The target was an AsnC family transcriptional regulator from Rhodobacterales, possibly a single domain of it.

Target sequence: MSTCVFVQIRCKPGTTYKVAEEIALREIHSELYSTSGNFDLLMKLYIPSGEDVGKYINDELLQIEGIERSLTTMTYKVF

Starting antibody Fv, with the heavy chain (HC) and light chain (LC) each numbered sequentially: VH: QVQLQQSGAEVKKPGESLKISCEASGYSFTSLWIGWVRQMPGKGLEWMGIIQINRLRIRYSPPFQGQVTITADRSITTAYLEWSSLKASDTAMYYCARVGGYEDDDEDDPWGQGTLVTVSS VL: DIQMTQSPDSLAVSLGERATINCESSQTLSFAGSGIEFLAWYQQKPGQPPKLLISWATIRASGVPDRFSGSGSGTSFTLTISSLQAEDVAVYYCQQMFTALRTFGQGTRLEIK

Modelled complex:
């Protein structure tokens, strides 16, 4: 059973479209949004069963150049 | 700054093997994607597949799956396109292009100069 | 596979007039609510590699003249050349960037009338 997580992504200035393109190339997201405020993108993704969430995010997302920081929100229950 | 240099034109016979190259220079990336594009004489552009050089992550467009092999040598930042047995219908111009990636001052996706492959009896 | 269909296949326009090229995708090229359209336009002149004109449906690449503009969203996109110049004679391609496996439209040949 996969784990649904949301990741807020802050990009270096001028890199948001390139980061979004890299996410699309890696095919890691379920949904991706451009947002305002302290972050530039909001991503919904499903972590494969048996994967460590932190390792998966580090290996797939945090290796993308242009990402300044991220905040992962775990989900436990759908209402 | 960023350049893609392709290997030279090839004239081959049906049944021969061939490996053409695309060397990237001016890069220092953890994530470099190179794609191969075919253009048959008088025809449009067709993506063949892409490879992430550093991770050797490969995706083939369906018509090309099993028809060509895309590989890379990350130590020299070079992607390859290879045929085990060429057909006359493989006669085309082949381009490589950088796909995606981060560059502060470069908004263009660089393309190689093209490699013309001619396969005839 | 995301299929990209351009119209017309060829087009002749007088110098200084407006040229319009359309591109239709078989599915939406944006993530819900993102406002990011994963569509590019390329220009190819004879004997040359393709050159990026427009990325993200509307953003001109560096060095591309202001007469080139892109618009559209969802599945329908348009490239407009507001005042055609002789140097604009080329084949134009749209390309989706929404999936890792990209696809081009079939191309539109633009000529001077």
């Amino acid at each position: 059973m996969s784990t649904c997580v949301f990741v807020q992504i802050r990009c270096k200035p001028g890199t948001t479209y390139k980061v979004a393109e890299e996410i699309a190339l890696r095919e890691i997201h379920s949904e991706l949004y451009s947002t305002s405020g302290n972050f530039d993108l909001l991503m919904k993704l499903y972590i494969p069963s048996g994967e460590d969430v932190g390792k998966y995010i580090n290996d797939e997302l945090l290796q993308i150049e242009g990402i300044e920081r991220s905040l992962t929100t775990m989900t436990y229950k759908v209402f | 700054q960023v350049q893609l240099q392709q290997s030279g034109a090839e004239v081959k016979k049906p049944g021969e093997s061939l490996k053409i190259s695309c060397e990237a220079s001016g890069y220092s990336f953890t994530s470099l994607w190179i794609g191969w594009v075919r253009q048959m004489p008088g025809k449009g552009l067709e993506w063949m597949g892409i490879i992430q050089i550093n991770r050797l992550r490969i995706r083939y467009s369906p018509p090309f799956q099993g028809q060509v092999t895309i590989t890379a040598d990350r130590s020299i930042t070079t992607a390859y396109l290879e045929w085990s047995s060429l057909k006359a219908s493989d006669t085309a111009m082949y381009y490589c292009a950088r796909v995606g990636g981060y560059e502060d001052d470069d908004e263009d996706d660089p393309w190689g100069q093209g490699t013309l492959v001619t396969v005839s009896s | 596979d995301i299929q990209m269909t351009q119209s017309p296949d060829s087009l002749a326009v007088s110098l200084g007039e407006r040229a319009t090229i359309n591109c239709e995708s078989s599915q939406t090229l944006s993530f819900a609510g993102s406002g990011i359209e994963f569509l590019a336009w390329y220009q190819q002149k004879p004997g040359q590699p393709p050159k990026l004109l427009i990325s993200w449906a509307t953003i001109r690449a560096s060095g591309v003249p202001d007469r080139f503009s892109g618009s559209g969203s969802g599945t329908s996109f348009t490239l407009t050349i507001s005042s055609l110049q002789a140097e604009d004679v080329a084949v134009y391609y749209c390309q989706q960037m929404f999936t890792a496996l990209r696809t081009f439209g079939q191309g539109t040949r633009l000529e001077i009338k």

All structures and effects on binding were computed, not measured.

## Trial 1

With HC Arg59 to Ser and HC Asp109 to Ser, binding was expected to stay about level with the reference, initially the starting design. Ser59 gave up the arginine's salt bridge to target Glu27, while position 109 made no stable contact in either form. New packing by HC Thr30 and Trp33 may have compensated. Neither edit was kept.

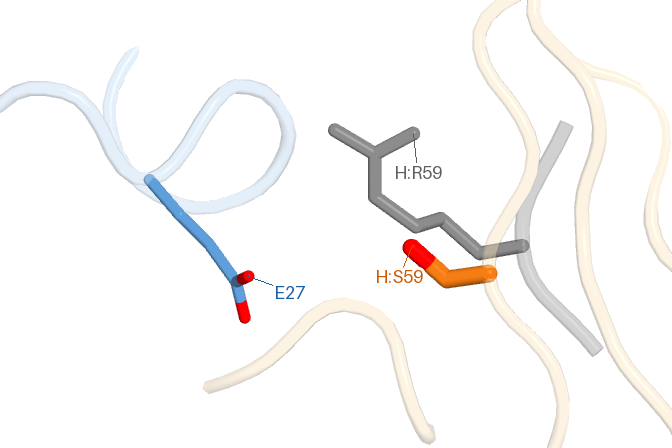
HC Arg59 to Ser near target Glu27, with the old side chain gray, the new one orange and target residues blue. Each close-up shows one of several predicted models, with close polar atoms joined by dashes; a bond that most other predictions lack is treated as absent in the text.

## Trial 2

The binder bearing HC Val99 to Ala was predicted to engage the target more tightly than the reference. Both side chains lay against target Leu25, but the backbones of HC Gly100 and LC Ala100 gained hydrogen bonds to target Glu21 and Glu27, respectively. The smaller residue may have let the loops settle closer. This design became the reference.

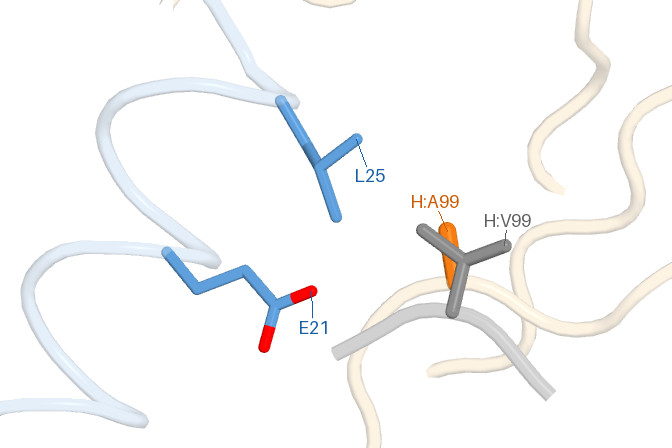
HC Val99 to Ala, with target Glu21 and Leu25.

## Trial 3

LC Phe31 to Asp and LC Phe38 to Met left predicted binding essentially unaffected. Phe31 had rested against target His29 and Leu32, whereas Asp31 met Glu31 and Tyr33 and hydrogen-bonded to the Leu32 backbone. LC position 38 shifted from target Ala20 and Ala24 to Glu21. New polar contacts apparently balanced the lost aromatic packing, and both phenylalanines stayed.

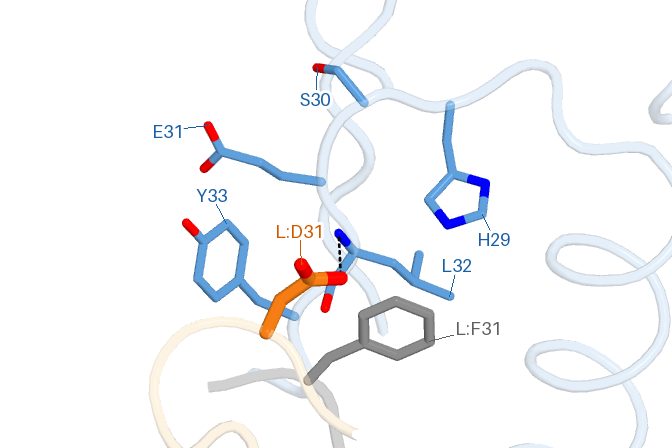
LC Phe31 to Asp, with target His29, Glu31, Leu32 and Tyr33.

## Trial 4

After HC Tyr102 to Arg and LC Ala100 to Ser, predicted affinity improved. Ser100 preserved the alanine's contact with target Leu25 and its backbone hydrogen bond to Glu27, and added a hydroxyl bond to that glutamate. Arg102 gave up the tyrosine's packing against target Lys18 and only grazed Glu21. The serine offered the clearer explanation, but neither edit was tested alone. Both entered the reference.

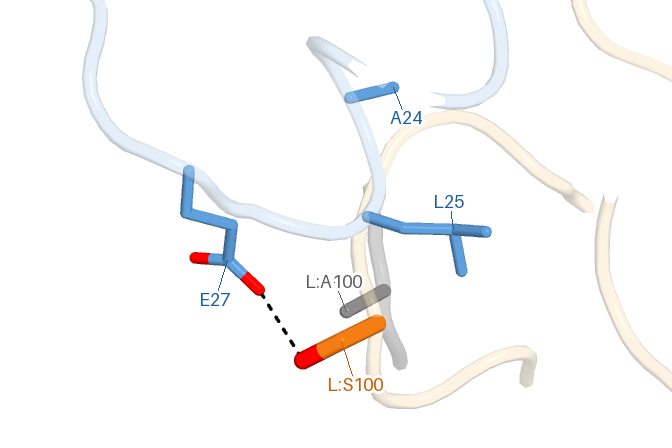
LC Ala100 to Ser, with target Ala24, Leu25 and Glu27.

## Trial 5

With HC Asp104 to Val, binding was expected to remain near that of the reference. The aspartate had no persistent partner, whereas valine leaned against target Tyr17. This hydrophobic contact seemed to add little, and the reference was unchanged.

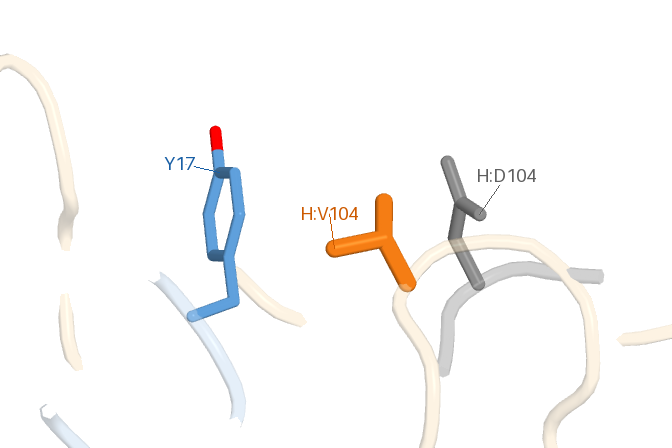
HC Asp104 to Val, with target Tyr17.

## Trial 6

The binder bearing LC Met97 to Arg was predicted to bind about as tightly as the reference. Methionine had brushed target Ala24. Arginine also approached Glu21 but formed no salt bridge, and the HC Gly100 backbone lost its bond to that glutamate. The reference stood.

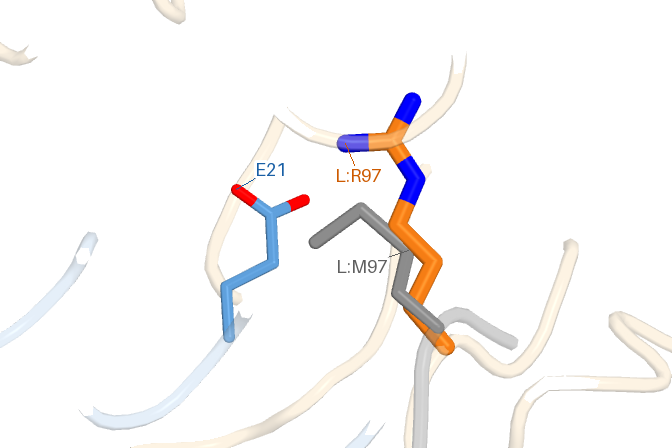
LC Met97 to Arg, with target Glu21.

## Trial 7

HC Arg55 to Lys and HC Asp106 to Lys had little effect on modelled binding. The shorter Lys55 lost the arginine's hydrogen bond to the target Asp59 backbone, and position 106 stayed unengaged. The HC CDR3 loop traded contacts at target Glu21 and Leu25 for others at Gly14 and Lys18, apparently an even exchange. Neither edit was retained.

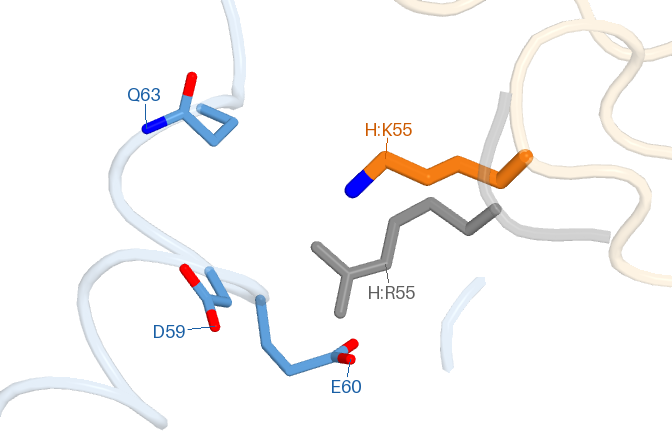
HC Arg55 to Lys, with target Asp59, Glu60 and Gln63.

## Trial 8

When HC Asp104 to Val and LC Met97 to Arg were combined, predicted affinity improved. Unlike the unengaged aspartate, Val104 nestled against target Thr15 and Glu65, and its backbone hydrogen-bonded to Lys18 and Glu65. Arg97 replaced methionine's slight contact with a salt bridge to target Glu21. HC Glu107 also paired with target Lys18, and HC Ile50 reached Leu25, which HC Ala99 had left.

Neither edit had helped alone, suggesting that together they supported a different pose. Both were carried into the reference.

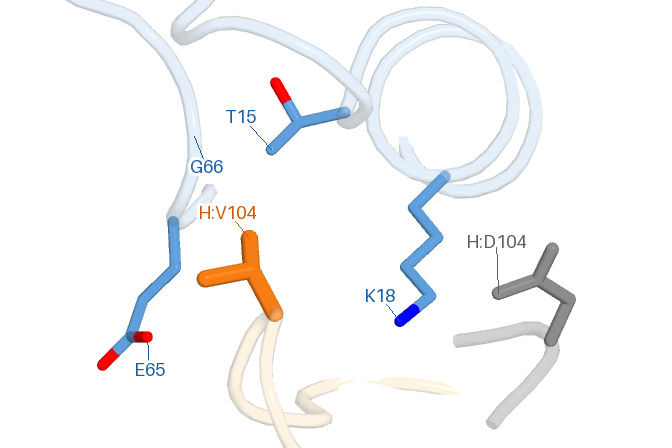
HC Asp104 to Val, with target Thr15, Lys18, Glu65 and Gly66, and the old binder laid onto the new pose.

## Trial 9

With HC Asp105 to Tyr and LC Ser34 to Thr, binding was expected to hold roughly steady. Asp105 had only skimmed target Lys18, while tyrosine lay against Thr15 and hydrogen-bonded to the Pro13 backbone. LC Thr34 made fuller contact than serine, reaching target Tyr33 and Ser34. HC Arg59, however, exchanged its bonds to the target backbone for a Glu27 salt bridge. The edits were not kept.

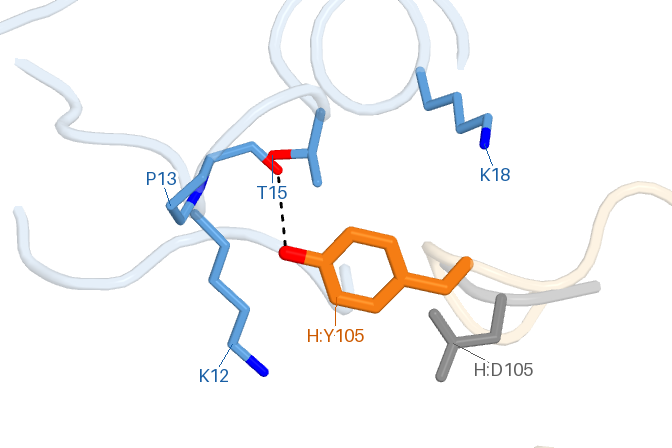
HC Asp105 to Tyr, with target Lys12, Pro13, Thr15 and Lys18.

## Trial 10

The binder bearing HC Gln52 to Asp and HC Arg55 to Lys was predicted to bind less tightly than the reference. Asp52 lost glutamine's hydrogen bond to target Gln63, although Lys55 bonded to the target Asp59 backbone, which arginine had by then only brushed. HC contacts with target Leu25 and Glu65 also fell away. A shorter, negative side chain plausibly suited this acidic region poorly, and the pair was dropped.

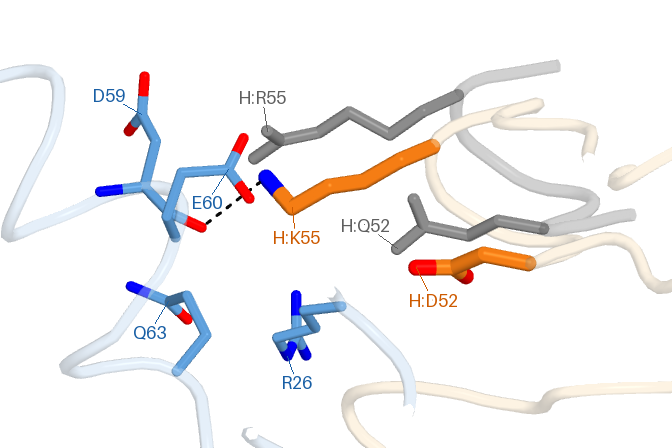
HC Gln52 to Asp and HC Arg55 to Lys, with target Arg26, Asp59, Glu60 and Gln63.

## Trial 11

HC Gln52 to Leu and LC Ala32 to Lys diminished predicted binding. Leucine could not hydrogen-bond to target Gln63 and merely grazed Arg26, while Lys32 extended alanine's marginal contact into packing against target Tyr33. HC Ile50 again lost target Leu25, and HC Arg59 lost its bonds to the target backbone. Both edits were discarded.

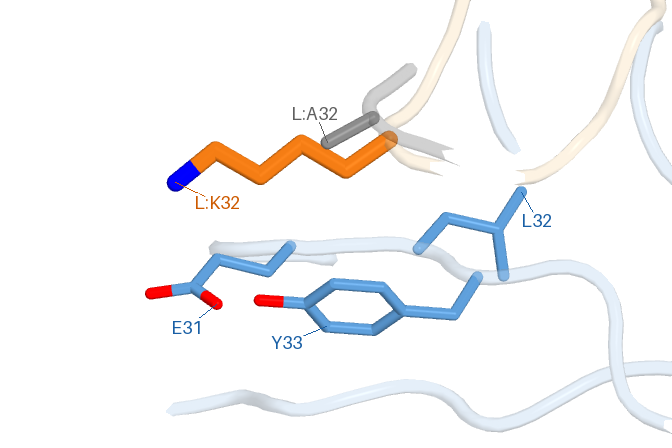
LC Ala32 to Lys, with target Glu31, Leu32 and Tyr33.

## Trial 12

After LC Ala32 to Lys and LC Ser34 to Thr, predicted affinity was about maintained. Both larger side chains reached target Tyr33, improving on glancing contacts without evident benefit. Since Lys32 was tolerated here, Leu52 was the likelier cause of the preceding decline. The reference stayed in place.

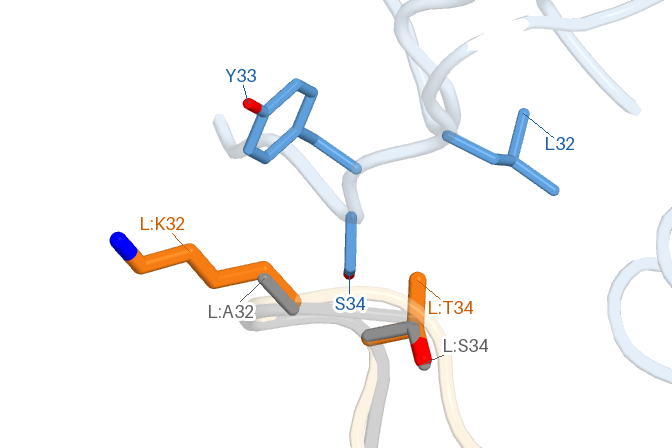
LC Ala32 to Lys and LC Ser34 to Thr, with target Leu32, Tyr33 and Ser34.

## Trial 13

With HC Arg55 to Lys and HC Asp105 to Tyr, binding was expected to stay close to the reference. Lys55, like arginine, lay at the margin of the interface. Tyr105 again reached target Pro13 and Thr15, but HC Glu103 lost target Glu65. Neither edit was adopted, though the tolerance of Lys55 pointed to Asp52 as the problem in trial 10.

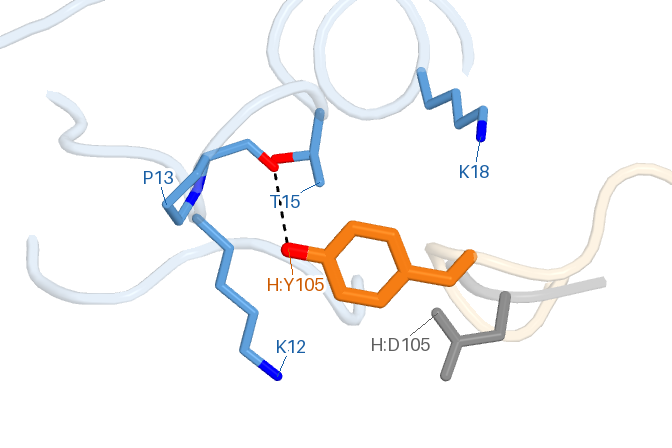
HC Asp105 to Tyr, with target Lys12, Pro13, Thr15 and Lys18.

## Trial 14

The binder bearing HC Gln52 to Asp and HC Asp105 to Tyr was predicted to engage the target more weakly than the reference. Asp52 forfeited the bond to target Gln63 and sat near the like charge of Glu22, while Tyr105 found no lasting partner. The loss of the Gln63 bond was common to every replacement of Gln52, suggesting that it helped hold the pose. The reference was retained.

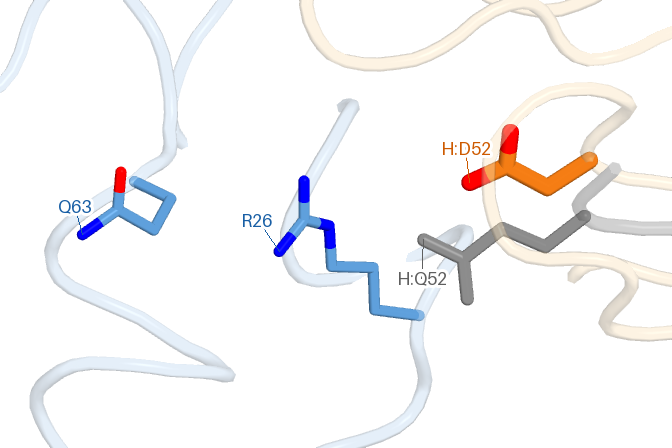
HC Gln52 to Asp, with target Arg26 and Gln63.

## Trial 15

LC Ser34 to Thr alone left computed binding largely unaffected. Serine had scarcely reached target Ser34, whereas threonine's extra methyl group allowed contact with it and with Tyr33. Added packing on this strand again seemed to matter little, and serine stayed.

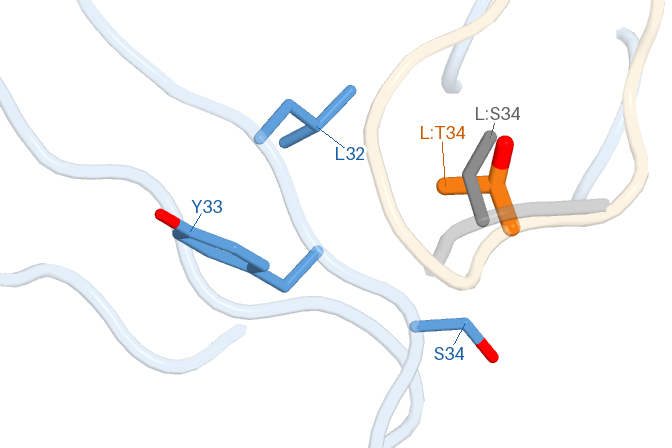
LC Ser34 to Thr, with target Leu32, Tyr33 and Ser34.

## Trial 16

After HC Arg59 to Tyr and LC Gly35 to Gln, predicted affinity worsened. Arg59 had hydrogen-bonded to the backbone of target Leu25 and Arg26 and lain against Glu27, and tyrosine kept none of this. Gln35, like glycine, made only slight contact near target Tyr17.

The lost arginine bonds were a plausible cause, although serine had been tolerated there in the starting pose, before those bonds formed. Losing glycine's flexibility could also have contributed. Neither edit was kept.

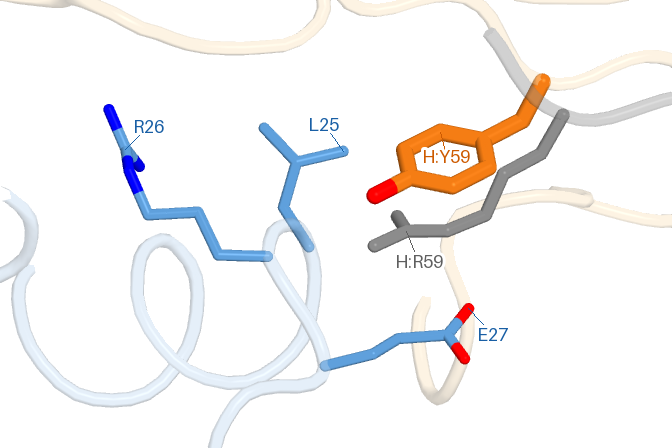
HC Arg59 to Tyr, with target Leu25, Arg26 and Glu27.

## What the predictions favored

The best design came from trial 8 and carried HC Val99 to Ala, Tyr102 to Arg and Asp104 to Val, with LC Met97 to Arg and Ala100 to Ser. It was predicted to bind far better than the starting design, with moderate confidence in the modelled interface.

Its sequence was: VH: QVQLQQSGAEVKKPGESLKISCEASGYSFTSLWIGWVRQMPGKGLEWMGIIQINRLRIRYSPPFQGQVTITADRSITTAYLEWSSLKASDTAMYYCARAGGREVDDEDDPWGQGTLVTVSS VL: DIQMTQSPDSLAVSLGERATINCESSQTLSFAGSGIEFLAWYQQKPGQPPKLLISWATIRASGVPDRFSGSGSGTSFTLTISSLQAEDVAVYYCQQRFTSLRTFGQGTRLEIK

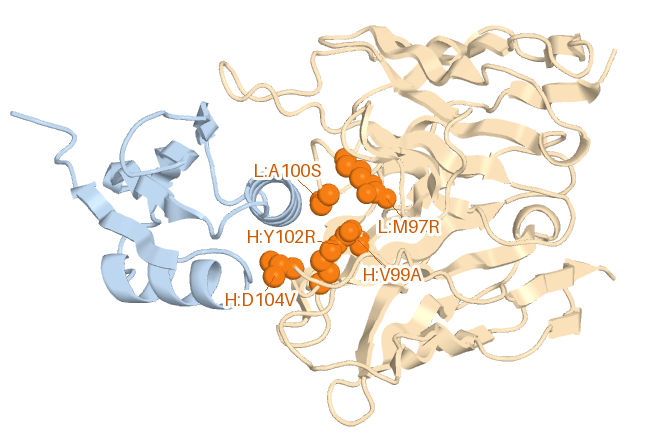
The whole final complex, with the target pale blue, the binder pale orange and side chains that differ from the start as orange spheres.

The predictions favored complementary charges along the target's helices: HC Arg102 and LC Arg97 at Glu21, HC Glu107 at Lys18, and HC Arg57 at Glu60. Hydrophobic side chains lay alongside, with HC Trp33 and Ile50 over target Leu25, and LC Ile36, Phe38 and Trp56 covering the stretch from Tyr17 to Ala24.

They also favored a small residue at HC 99, a small hydrogen-bond donor at LC 100 facing target Glu27, and valine at HC 104 near target Thr15 and Glu65, provided it was paired with LC Arg97. HC Gln52 and Arg59 appeared worth preserving for their hydrogen bonds to target Gln63 and the Leu25–Arg26 backbone, respectively.

Extra packing at target Tyr33 or Thr15 through LC 32, LC 34 or HC 105 brought no predicted gain. The changes to avoid were an acidic or nonpolar residue at HC 52, and tyrosine at HC 59 combined with glutamine at LC 35.